# Minibinder design review: an AsnC family protein from Roseobacteraceae

The starting design is an 88-residue minibinder that lays its third and fourth helices against a helix and the following loop of an AsnC family protein from Roseobacteraceae. All structures and outcomes here come from computation, and none has been measured.

Target sequence: MTTCVFIQIRCKPGTTYRVAEEIALKEIHSELYSTSGDFDLMMKLYIPEDADVGKYINEHLLDIEGIERSLTTLTFKAF

Starting binder sequence: DEELRRELRPAFRRIIEAWARETGREDEAERYIRAVDLAIARLDSDRLRRYAEQLRRQARREAERGALVSSPRRYTLPLILAEAAMNQ

In silico complex, binder last:
Amino acid sequence: MTTCVFIQIRCKPGTTYRVAEEIALKEIHSELYSTSGDFDLMMKLYIPEDADVGKYINEHLLDIEGIERSLTTLTFKAF
Amino acid sequence: DEELRRELRPAFRRIIEAWARETGREDEAERYIRAVDLAIARLDSDRLRRYAEQLRRQARREAERGALVSSPRRYTLPLILAEAAMNQ
């Protein structure tokens, strides 16, 4: 069982493709999009049910150079 | 390392061709393939290894039948590489 979360990522200038590449190489995402607005990437991912969500995200994203900030949105129900 | 490039190029070509067919972008496919081929030539040894490992993991999952139902994730890396090369 897994928990679905969405993460919006703002990247430092000029780093968006490298950040996206790292996400893809690590296979963190289920879906990944470039976006307009205050964030550069939108990522959908599934986190193992037995994992601490905050710890899981930190372990997978903190070592990726170029991330300026991120916003995590938890989900509760899919319709 | 030329061995890894010879592995990556045909595999990424096939992935881009499949993406183009599924999305109705056949007229874009050759542009993306050229961009990816140029980008692969520029990958250093560490990135070549990481790319090849990811490709092999995808192939293993597909061979296990039913381990992964269709996933748009298979197109992510070749498309990112192509887009980065075309926008430099």
């Amino acid at each position: 069982m897994t928990t679905c979360v969405f993460i919006q990522i703002r990247c430092k200038p000029g780093t968006t493709y490298r950040v996206a590449e790292e996400i893809a190489l690590k296979e963190i995402h289920s879906e990944l999009y470039s976006t307009s607005g205050d964030f550069d990437l939108m990522m959908k991912l599934y986190i193992p049910e037995d994992a601490d969500v905050g710890k899981y995200i930190n372990e997978h994203l903190l070592d990726i150079e170029g991330i300026e900030r991120s916003l995590t949105t938890l989900t509760f129900k899919a319709f | 390392d030329e061995e890894l490039r010879r592995e990556l190029r045909p595999a990424f070509r096939r992935i881009i061709e499949a993406w183009a067919r599924e999305t109705g972008r056949e007229d874009e496919a050759e542009r993306y393939i050229r961009a990816v081929d140029l980008a692969i030539a520029r990958l250093d040894s560490d990135r070549l290894r990481r790319y090849a490992e990811q490709l092999r993991r995808q192939a293993r999952r597909e061979a296990e039948r039913g381990a992964l139902v269709s996933s748009p994730r298979r197109y992510t890396l070749p498309l990112i590489l192509a887009e980065a090369a075309m926008n430099q």

Binder helix 3 is the more polar side of the interface. Its Arg47, Arg50, Arg57 and Arg61 form salt bridges along the target's Glu21, Glu22 and Glu27. Binder helix 4 runs from the target's His29, over Ala24, Leu25 and Ala20, to Tyr17. Every mutation below is in the binder, and each trial is made from and compared with the current lead, initially the starting design.

## Trial 1: Glu83Gln

Glu83, on helix 4, rests against the target's Tyr17. In this binder, Glu83Gln leaves predicted binding about the same, and it is not carried forward. Glutamine keeps the contact, which suggests that the negative charge matters little here.

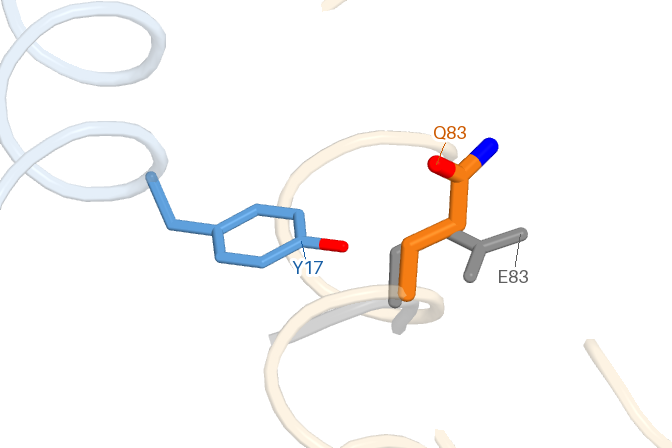
Glu83Gln beside the target's Tyr17, with the old side chain in gray, the new one in orange and target residues in blue. Dashes in these pictures mark polar contacts in a single prediction; the text goes by what most predictions agree on, which may be fewer bonds.

## Trial 2: Thr76Leu/Leu77Ala

On helix 4, Thr76 touches the target's Ala24 and His29 and hydrogen-bonds to the latter, while Leu77 covers the target's Ala24 and Leu25. The pair is expected to weaken the complex and is dropped. Leu76 reaches the target's Leu32 but cannot make the hydrogen bond, and Ala77 only grazes Ala24. Either loss could outweigh a new hydrogen bond from binder Gln58 to target Glu27.

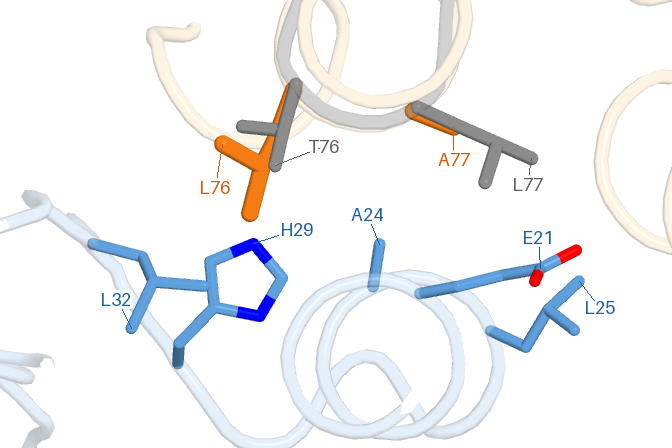
Thr76Leu/Leu77Ala with the target's Glu21, Ala24, Leu25, His29 and Leu32.

## Trial 3: Ile80Val

Ile80, on helix 4, lies against the target's Ala20 and Glu21. When modeled, Ile80Val appears to enhance binding, and this design becomes the current lead. Valine keeps those contacts and adds the target's Tyr17. Elsewhere, binder Gln54, Pro72 and Asn87 gain packing with target Leu25, Glu31 and Tyr17, respectively. Removing a methyl group may let the helices settle closer together.

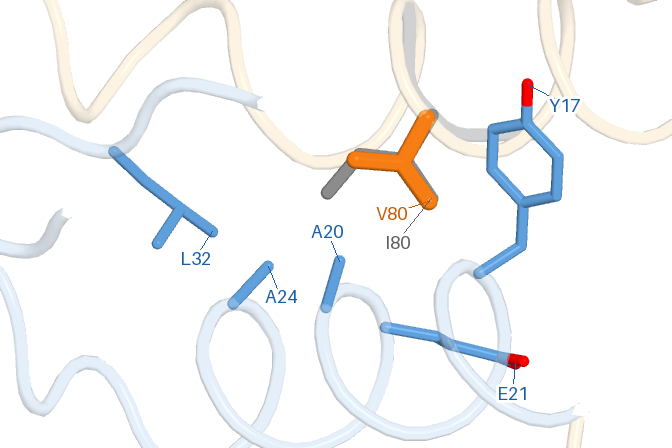
Ile80Val with the target's Tyr17, Ala20, Glu21, Ala24 and Leu32.

## Trial 4: Arg61Gln/Asn87Tyr

Arg61, on helix 3, forms a salt bridge with the target's Glu27. Asn87, near the binder's C-terminus, touches and hydrogen-bonds to the target's Tyr17. Against the current lead, the predicted effect on binding is a reduction, so neither mutation is kept. Gln61 finds no lasting partner, Tyr87 hardly reaches Tyr17, and binder Arg57 loses its hydrogen bond to the backbone of target Leu25. Polar contacts are lost at both ends of the site, and either end could be responsible.

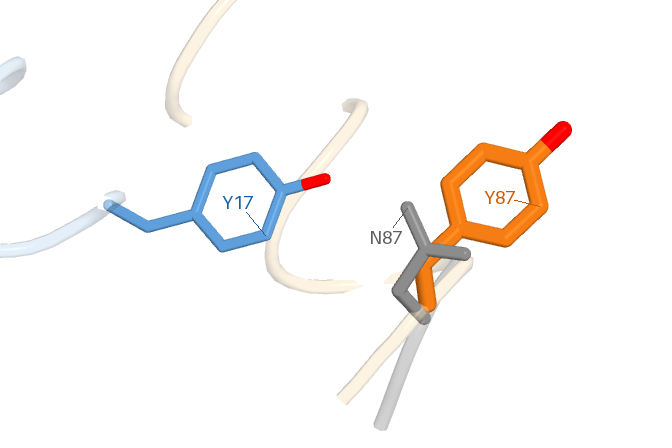
Asn87Tyr beside the target's Tyr17.

## Trial 5: Arg50Phe/Glu83Asp

Arg50, on helix 3, pairs with the target's Glu22 and leans on Leu25, close to the like-charged Lys26. Glu83 touches the target's Tyr17. Predicted affinity after these mutations is sharply reduced, and they are discarded. The variant has no reliable placement on the target, so its contacts cannot be read. Phenylalanine cannot form a salt bridge and aspartate has less reach than glutamate, and either may contribute.

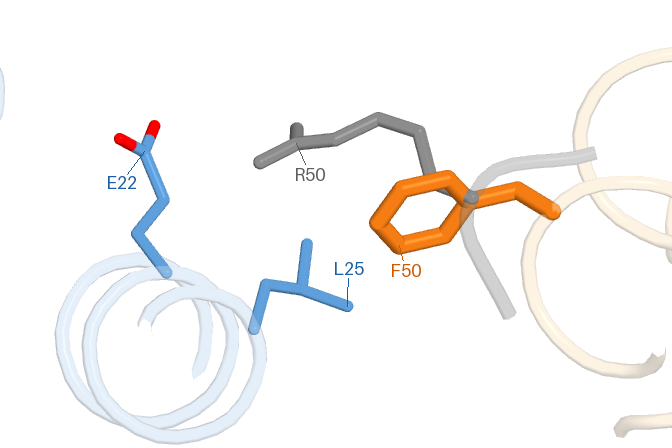
Arg50Phe with the target's Glu22 and Leu25.

## Trial 6: Asn87Ile

Asn87 offers the target's Tyr17 both packing and a hydrogen bond. In this binder, Asn87Ile reduces predicted binding and is not kept. Isoleucine still touches the tyrosine but has no polar group for it, a likely reason for the decline. Binder Gln54 also trades its hydrogen bond with target Glu27 for one with the backbone of target Ala24.

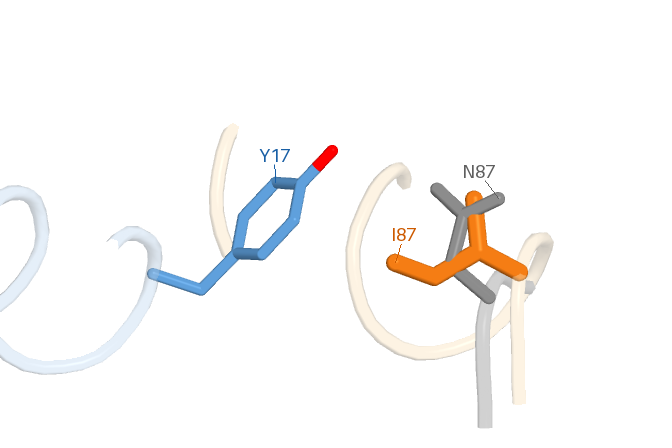
Asn87Ile beside the target's Tyr17.

## Trial 7: Arg47Phe/Arg73Phe

Arg47, on helix 3, forms a salt bridge with the target's Glu21. Arg73, on helix 4, lies along the target's His29 and Ser30 and hydrogen-bonds to the backbone of Glu27 and Ser30. These mutations are expected to weaken the complex greatly and are dropped. No dependable binding geometry emerges. Removing positive charge opposite an acidic surface is a plausible cause, though the two positions cannot be separated.

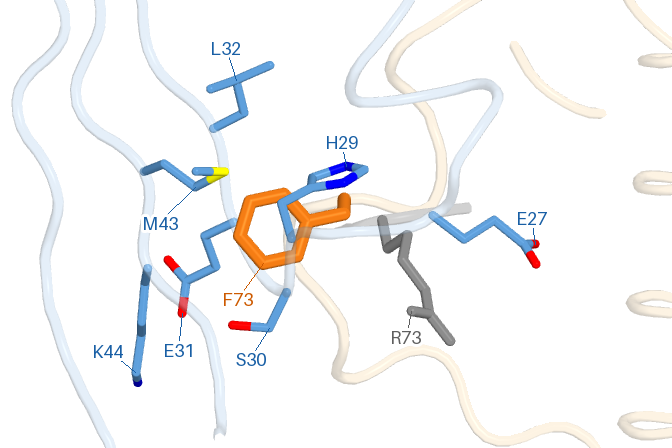
Arg73Phe, laid onto the earlier design's pose, with the target's Glu27, His29, Ser30, Glu31, Leu32, Met43 and Lys44.

## Trial 8: Thr76Phe

Thr76 sits against the target's Ala24 and hydrogen-bonds to its His29. In the model, Thr76Phe appears to impair binding severely, and the current lead stands. The variant's position on the target is uncertain. Like leucine earlier, phenylalanine is larger than threonine and lacks its hydroxyl, so crowding and a lost hydrogen bond are both plausible.

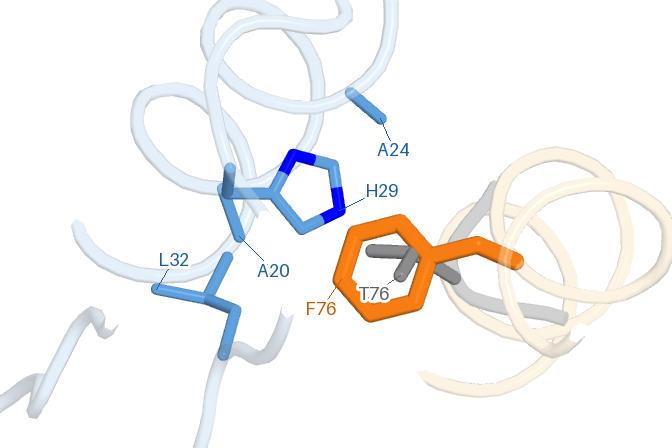
Thr76Phe with the target's Ala20, Ala24, His29 and Leu32.

## Trial 9: Arg73Lys/Val80Glu

Arg73 contacts the target's Glu27, His29 and Ser30, and Val80 nestles among the target's Tyr17, Ala20 and Glu21. Relative to the current lead, the computed effect on binding is a large reduction, and the pair is set aside. No trustworthy complex is predicted. Lysine preserves the charge at 73, whereas Glu80 would put a carboxylate in a tight spot beside the target's Glu21. That makes Glu80 the likelier cause, although it is not tested alone.

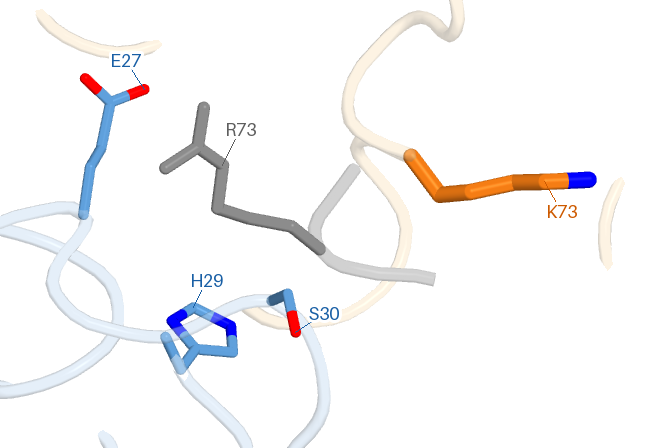
Arg73Lys, laid onto the earlier design's pose, with the target's Glu27, His29 and Ser30.

## Trial 10: Ala84Arg/Asn87Val

Ala84 and Asn87, on helix 4, both touch the target's Tyr17, and Asn87 hydrogen-bonds to it. Predicted affinity after this pair is reduced, so it is not retained. Both new residues still meet Tyr17. Arg84 gains a salt bridge with target Glu21 but comes near the positive target Arg18, while Val87 gives up the hydrogen bond. Repulsion or the missing bond may outweigh the gain.

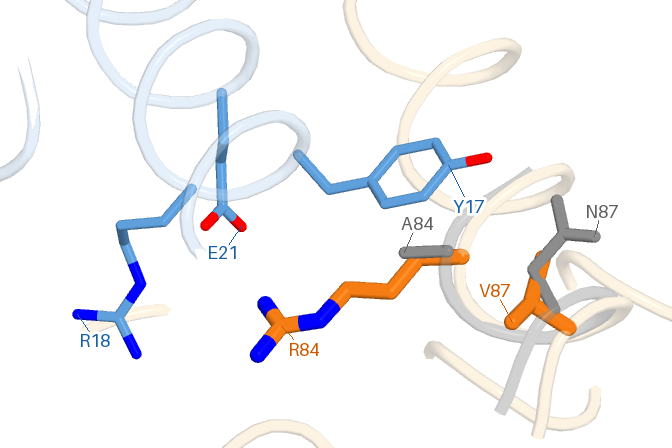
Ala84Arg/Asn87Val with the target's Tyr17, Arg18 and Glu21.

## Trial 11: Arg50Ala/Ala84Gly

Arg50 engages the target's Glu22 and Leu25, and Ala84 sets its methyl group against the target's Tyr17. In this binder, the pair greatly reduces predicted binding and is dropped. Ala50 keeps contact with Leu25 but loses the salt bridge, and Gly84 scarcely meets Tyr17. Binder Gln54 also loses its packing with target Leu25 and its hydrogen bond to target Glu27, so the damage seems to spread along helix 3.

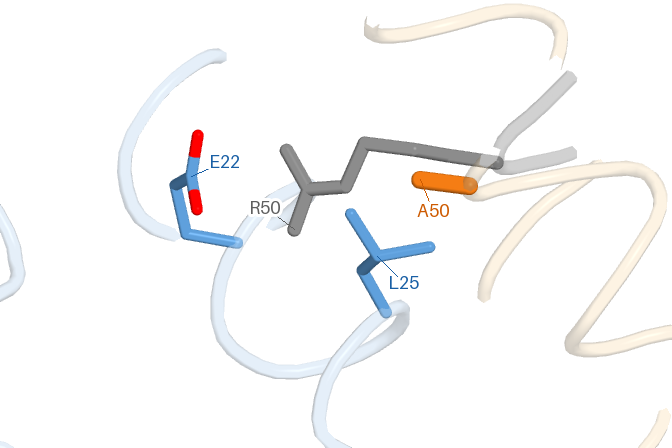
Arg50Ala with the target's Glu22 and Leu25.

## Trial 12: Leu77Phe

Leu77 covers the target's Ala24 and Leu25 at the center of the interface. Leu77Phe is expected to weaken the complex substantially and is not kept. The variant cannot be placed on the target with any certainty. As both residues are hydrophobic, the likely problem is shape, with a rigid ring fitting poorly where leucine sits.

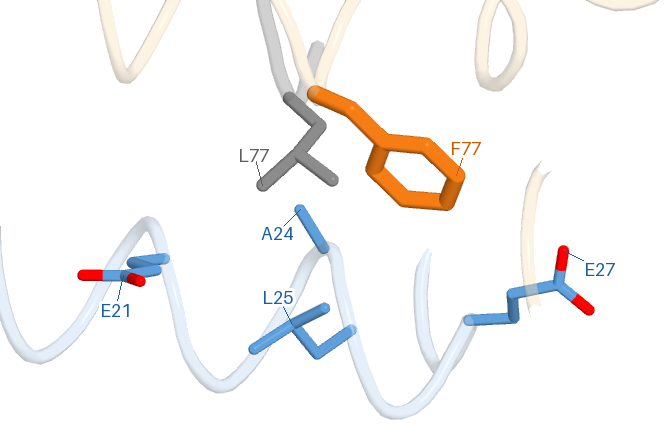
Leu77Phe with the target's Glu21, Ala24, Leu25 and Glu27.

## Trial 13: Ala84Gly

Ala84 touches the target's Tyr17. Modeled alone, Ala84Gly appears to impair binding, and the current lead is unchanged. Glycine nearly loses that contact and may also loosen the helix. The decline is smaller than with Arg50Ala/Ala84Gly, which suggests that losing Arg50 carries a cost of its own.

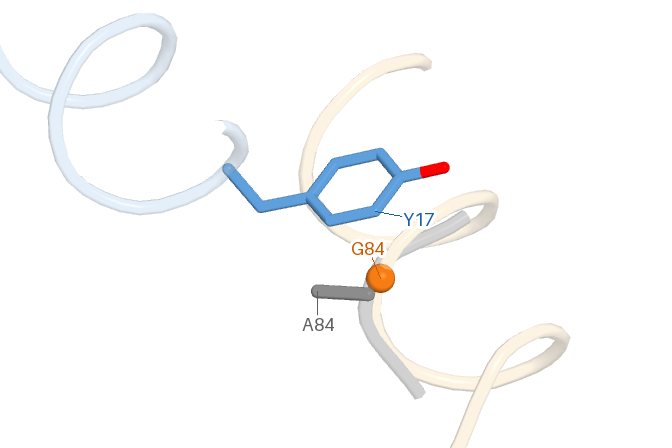
Ala84Gly beside the target's Tyr17.

## Trial 14: Gln54Tyr/Ala84His

Gln54, on helix 3, touches the target's Leu25 and Glu27 and hydrogen-bonds to the latter. Ala84 touches the target's Tyr17. Against the current lead, the predicted effect on binding is an improvement, and both mutations join Ile80Val. Tyr54 lies over Leu25 and Glu27, and His84 meets Tyr17. Binder Gln58 takes over hydrogen bonding to Glu27 and binder Leu77 reaches target Glu21, although binder Arg50 and Asn87 lose some packing. The rings may cover more target surface, but neither can be credited alone.

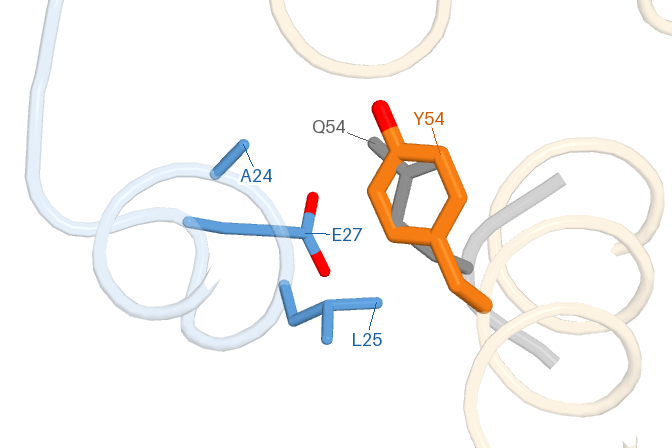
Gln54Tyr with the target's Ala24, Leu25 and Glu27.

## Trial 15: Ala52Leu

Ala52, on helix 3, makes no persistent contact with the target. Predicted affinity after Ala52Leu is essentially unchanged, and the mutation is left out. Leucine does not reach the target either, which probably explains the result. Binder Arg73 picks up a contact with target Glu27, to no evident benefit.

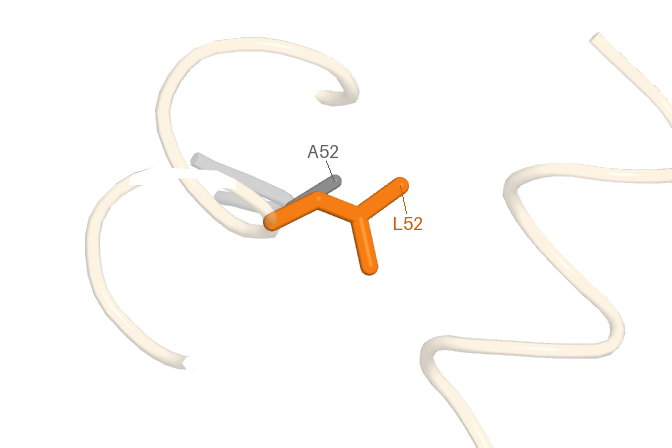
Ala52Leu, with no target residue close enough to be drawn.

## Trial 16: Tyr51His

Tyr51, on helix 3, hydrogen-bonds to the target's Glu21 and rests against Glu21 and Leu25. In this binder, Tyr51His boosts predicted binding and joins the current lead. Histidine keeps the same interactions with a smaller ring. Binder Arg50, His84 and Asn87 gain packing with target Leu25, Arg18 and Tyr17, respectively, while binder Arg73 loses its hydrogen bond to the backbone of target Glu27. The compact ring may allow a closer fit overall.

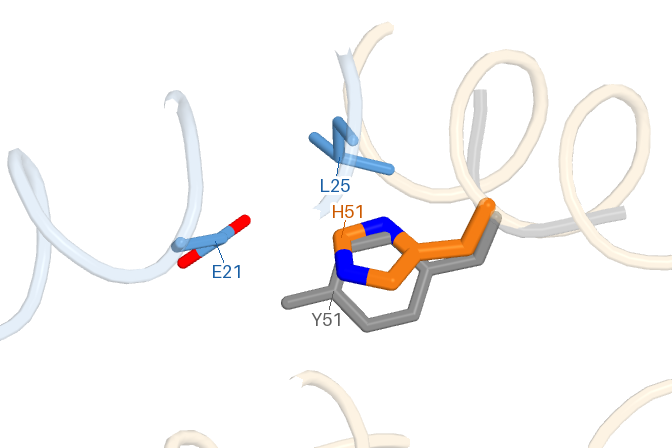
Tyr51His with the target's Glu21 and Leu25.

## Trial 17: Arg47Gln/His51Ala

Arg47 and His51 hold the target's Glu21 by a salt bridge and a hydrogen bond, and also touch the target's Arg18 and Leu25, respectively. The pair is expected to weaken the complex greatly and is discarded. Gln47 only brushes Glu21, and Ala51 makes little contact with Leu25. Binder Tyr54, Leu77 and Val80 also lose packing. Binder His84 now hydrogen-bonds to Glu21, but apparently cannot replace the lost partners.

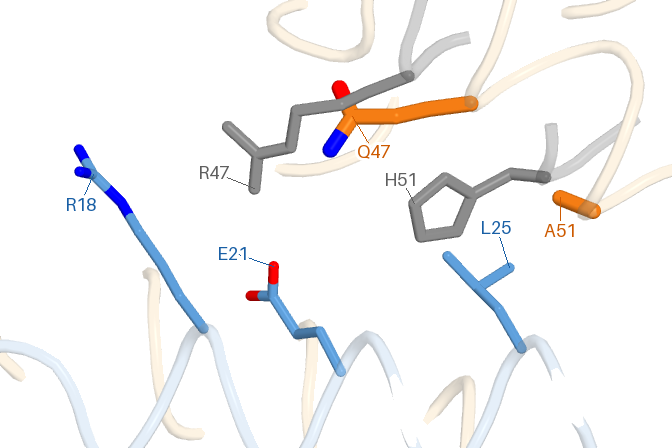
Arg47Gln/His51Ala with the target's Arg18, Glu21 and Leu25.

## Trial 18: Arg73Tyr

In the current lead, Arg73 lies against the target's His29 and Ser30. When modeled, Arg73Tyr appears to leave binding unaffected, and it is not adopted. Tyrosine makes the same contacts, so positive charge seems dispensable here. This hints that Arg47Phe and Val80Glu drive the losses in the earlier pairs involving position 73, though those trials use a different lead and different replacements.

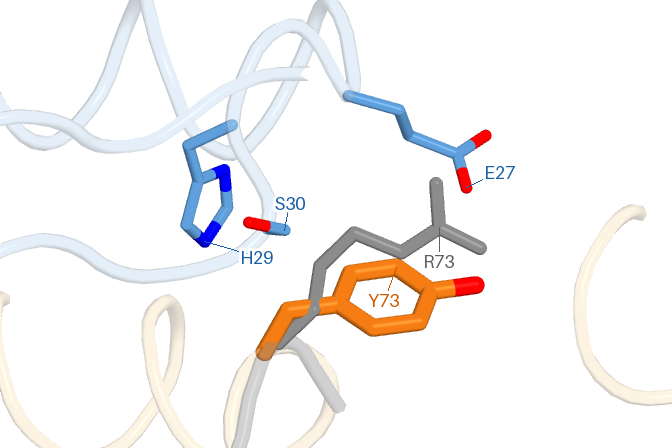
Arg73Tyr with the target's Glu27, His29 and Ser30.

## The final design

The best design overall carries Tyr51His/Gln54Tyr/Ile80Val/Ala84His. It is predicted to bind far better than the starting design, and its interface is modeled with confidence.

Final binder sequence: DEELRRELRPAFRRIIEAWARETGREDEAERYIRAVDLAIARLDSDRLRRHAEYLRRQARREAERGALVSSPRRYTLPLVLAEHAMNQ

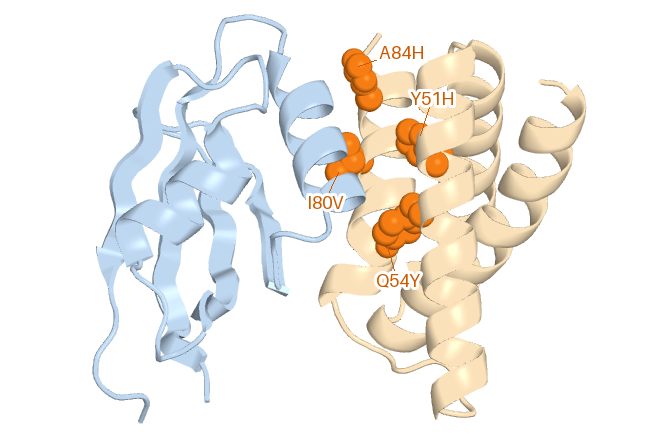
The whole final complex, with the target in pale blue, the binder in pale orange and the side chains that differ from the start as orange spheres.

## What this target wants from a binder

The predictions favor a close-fitting core on helix 4 against the target's Ala20, Ala24, Leu25 and His29. That means a small hydrogen-bonding threonine at binder position 76, leucine at 77 and valine at 80. Phenylalanine at 76 or 77 is strongly disfavored, and an acid at 80 is probably best avoided.

On helix 3, they favor charged and polar partners for the target's glutamates: binder Arg47 and His51 for Glu21, Arg50 for Glu22, and Arg57, Gln58 and Arg61 for Glu27. Every variant that removes Arg47, Arg50 or Arg61 is predicted to bind less well, though each also carries another mutation.

At the target's Tyr17, the predictions favor the hydrogen-bonding binder Asn87 over hydrophobic or aromatic replacements, and disfavor glycine at 84. Binder His84 is favored together with Tyr54, which covers the target's Leu25 and Glu27. Binder positions 52, 73 and 83 appear more forgiving, accepting leucine, tyrosine and glutamine, respectively, with little predicted change.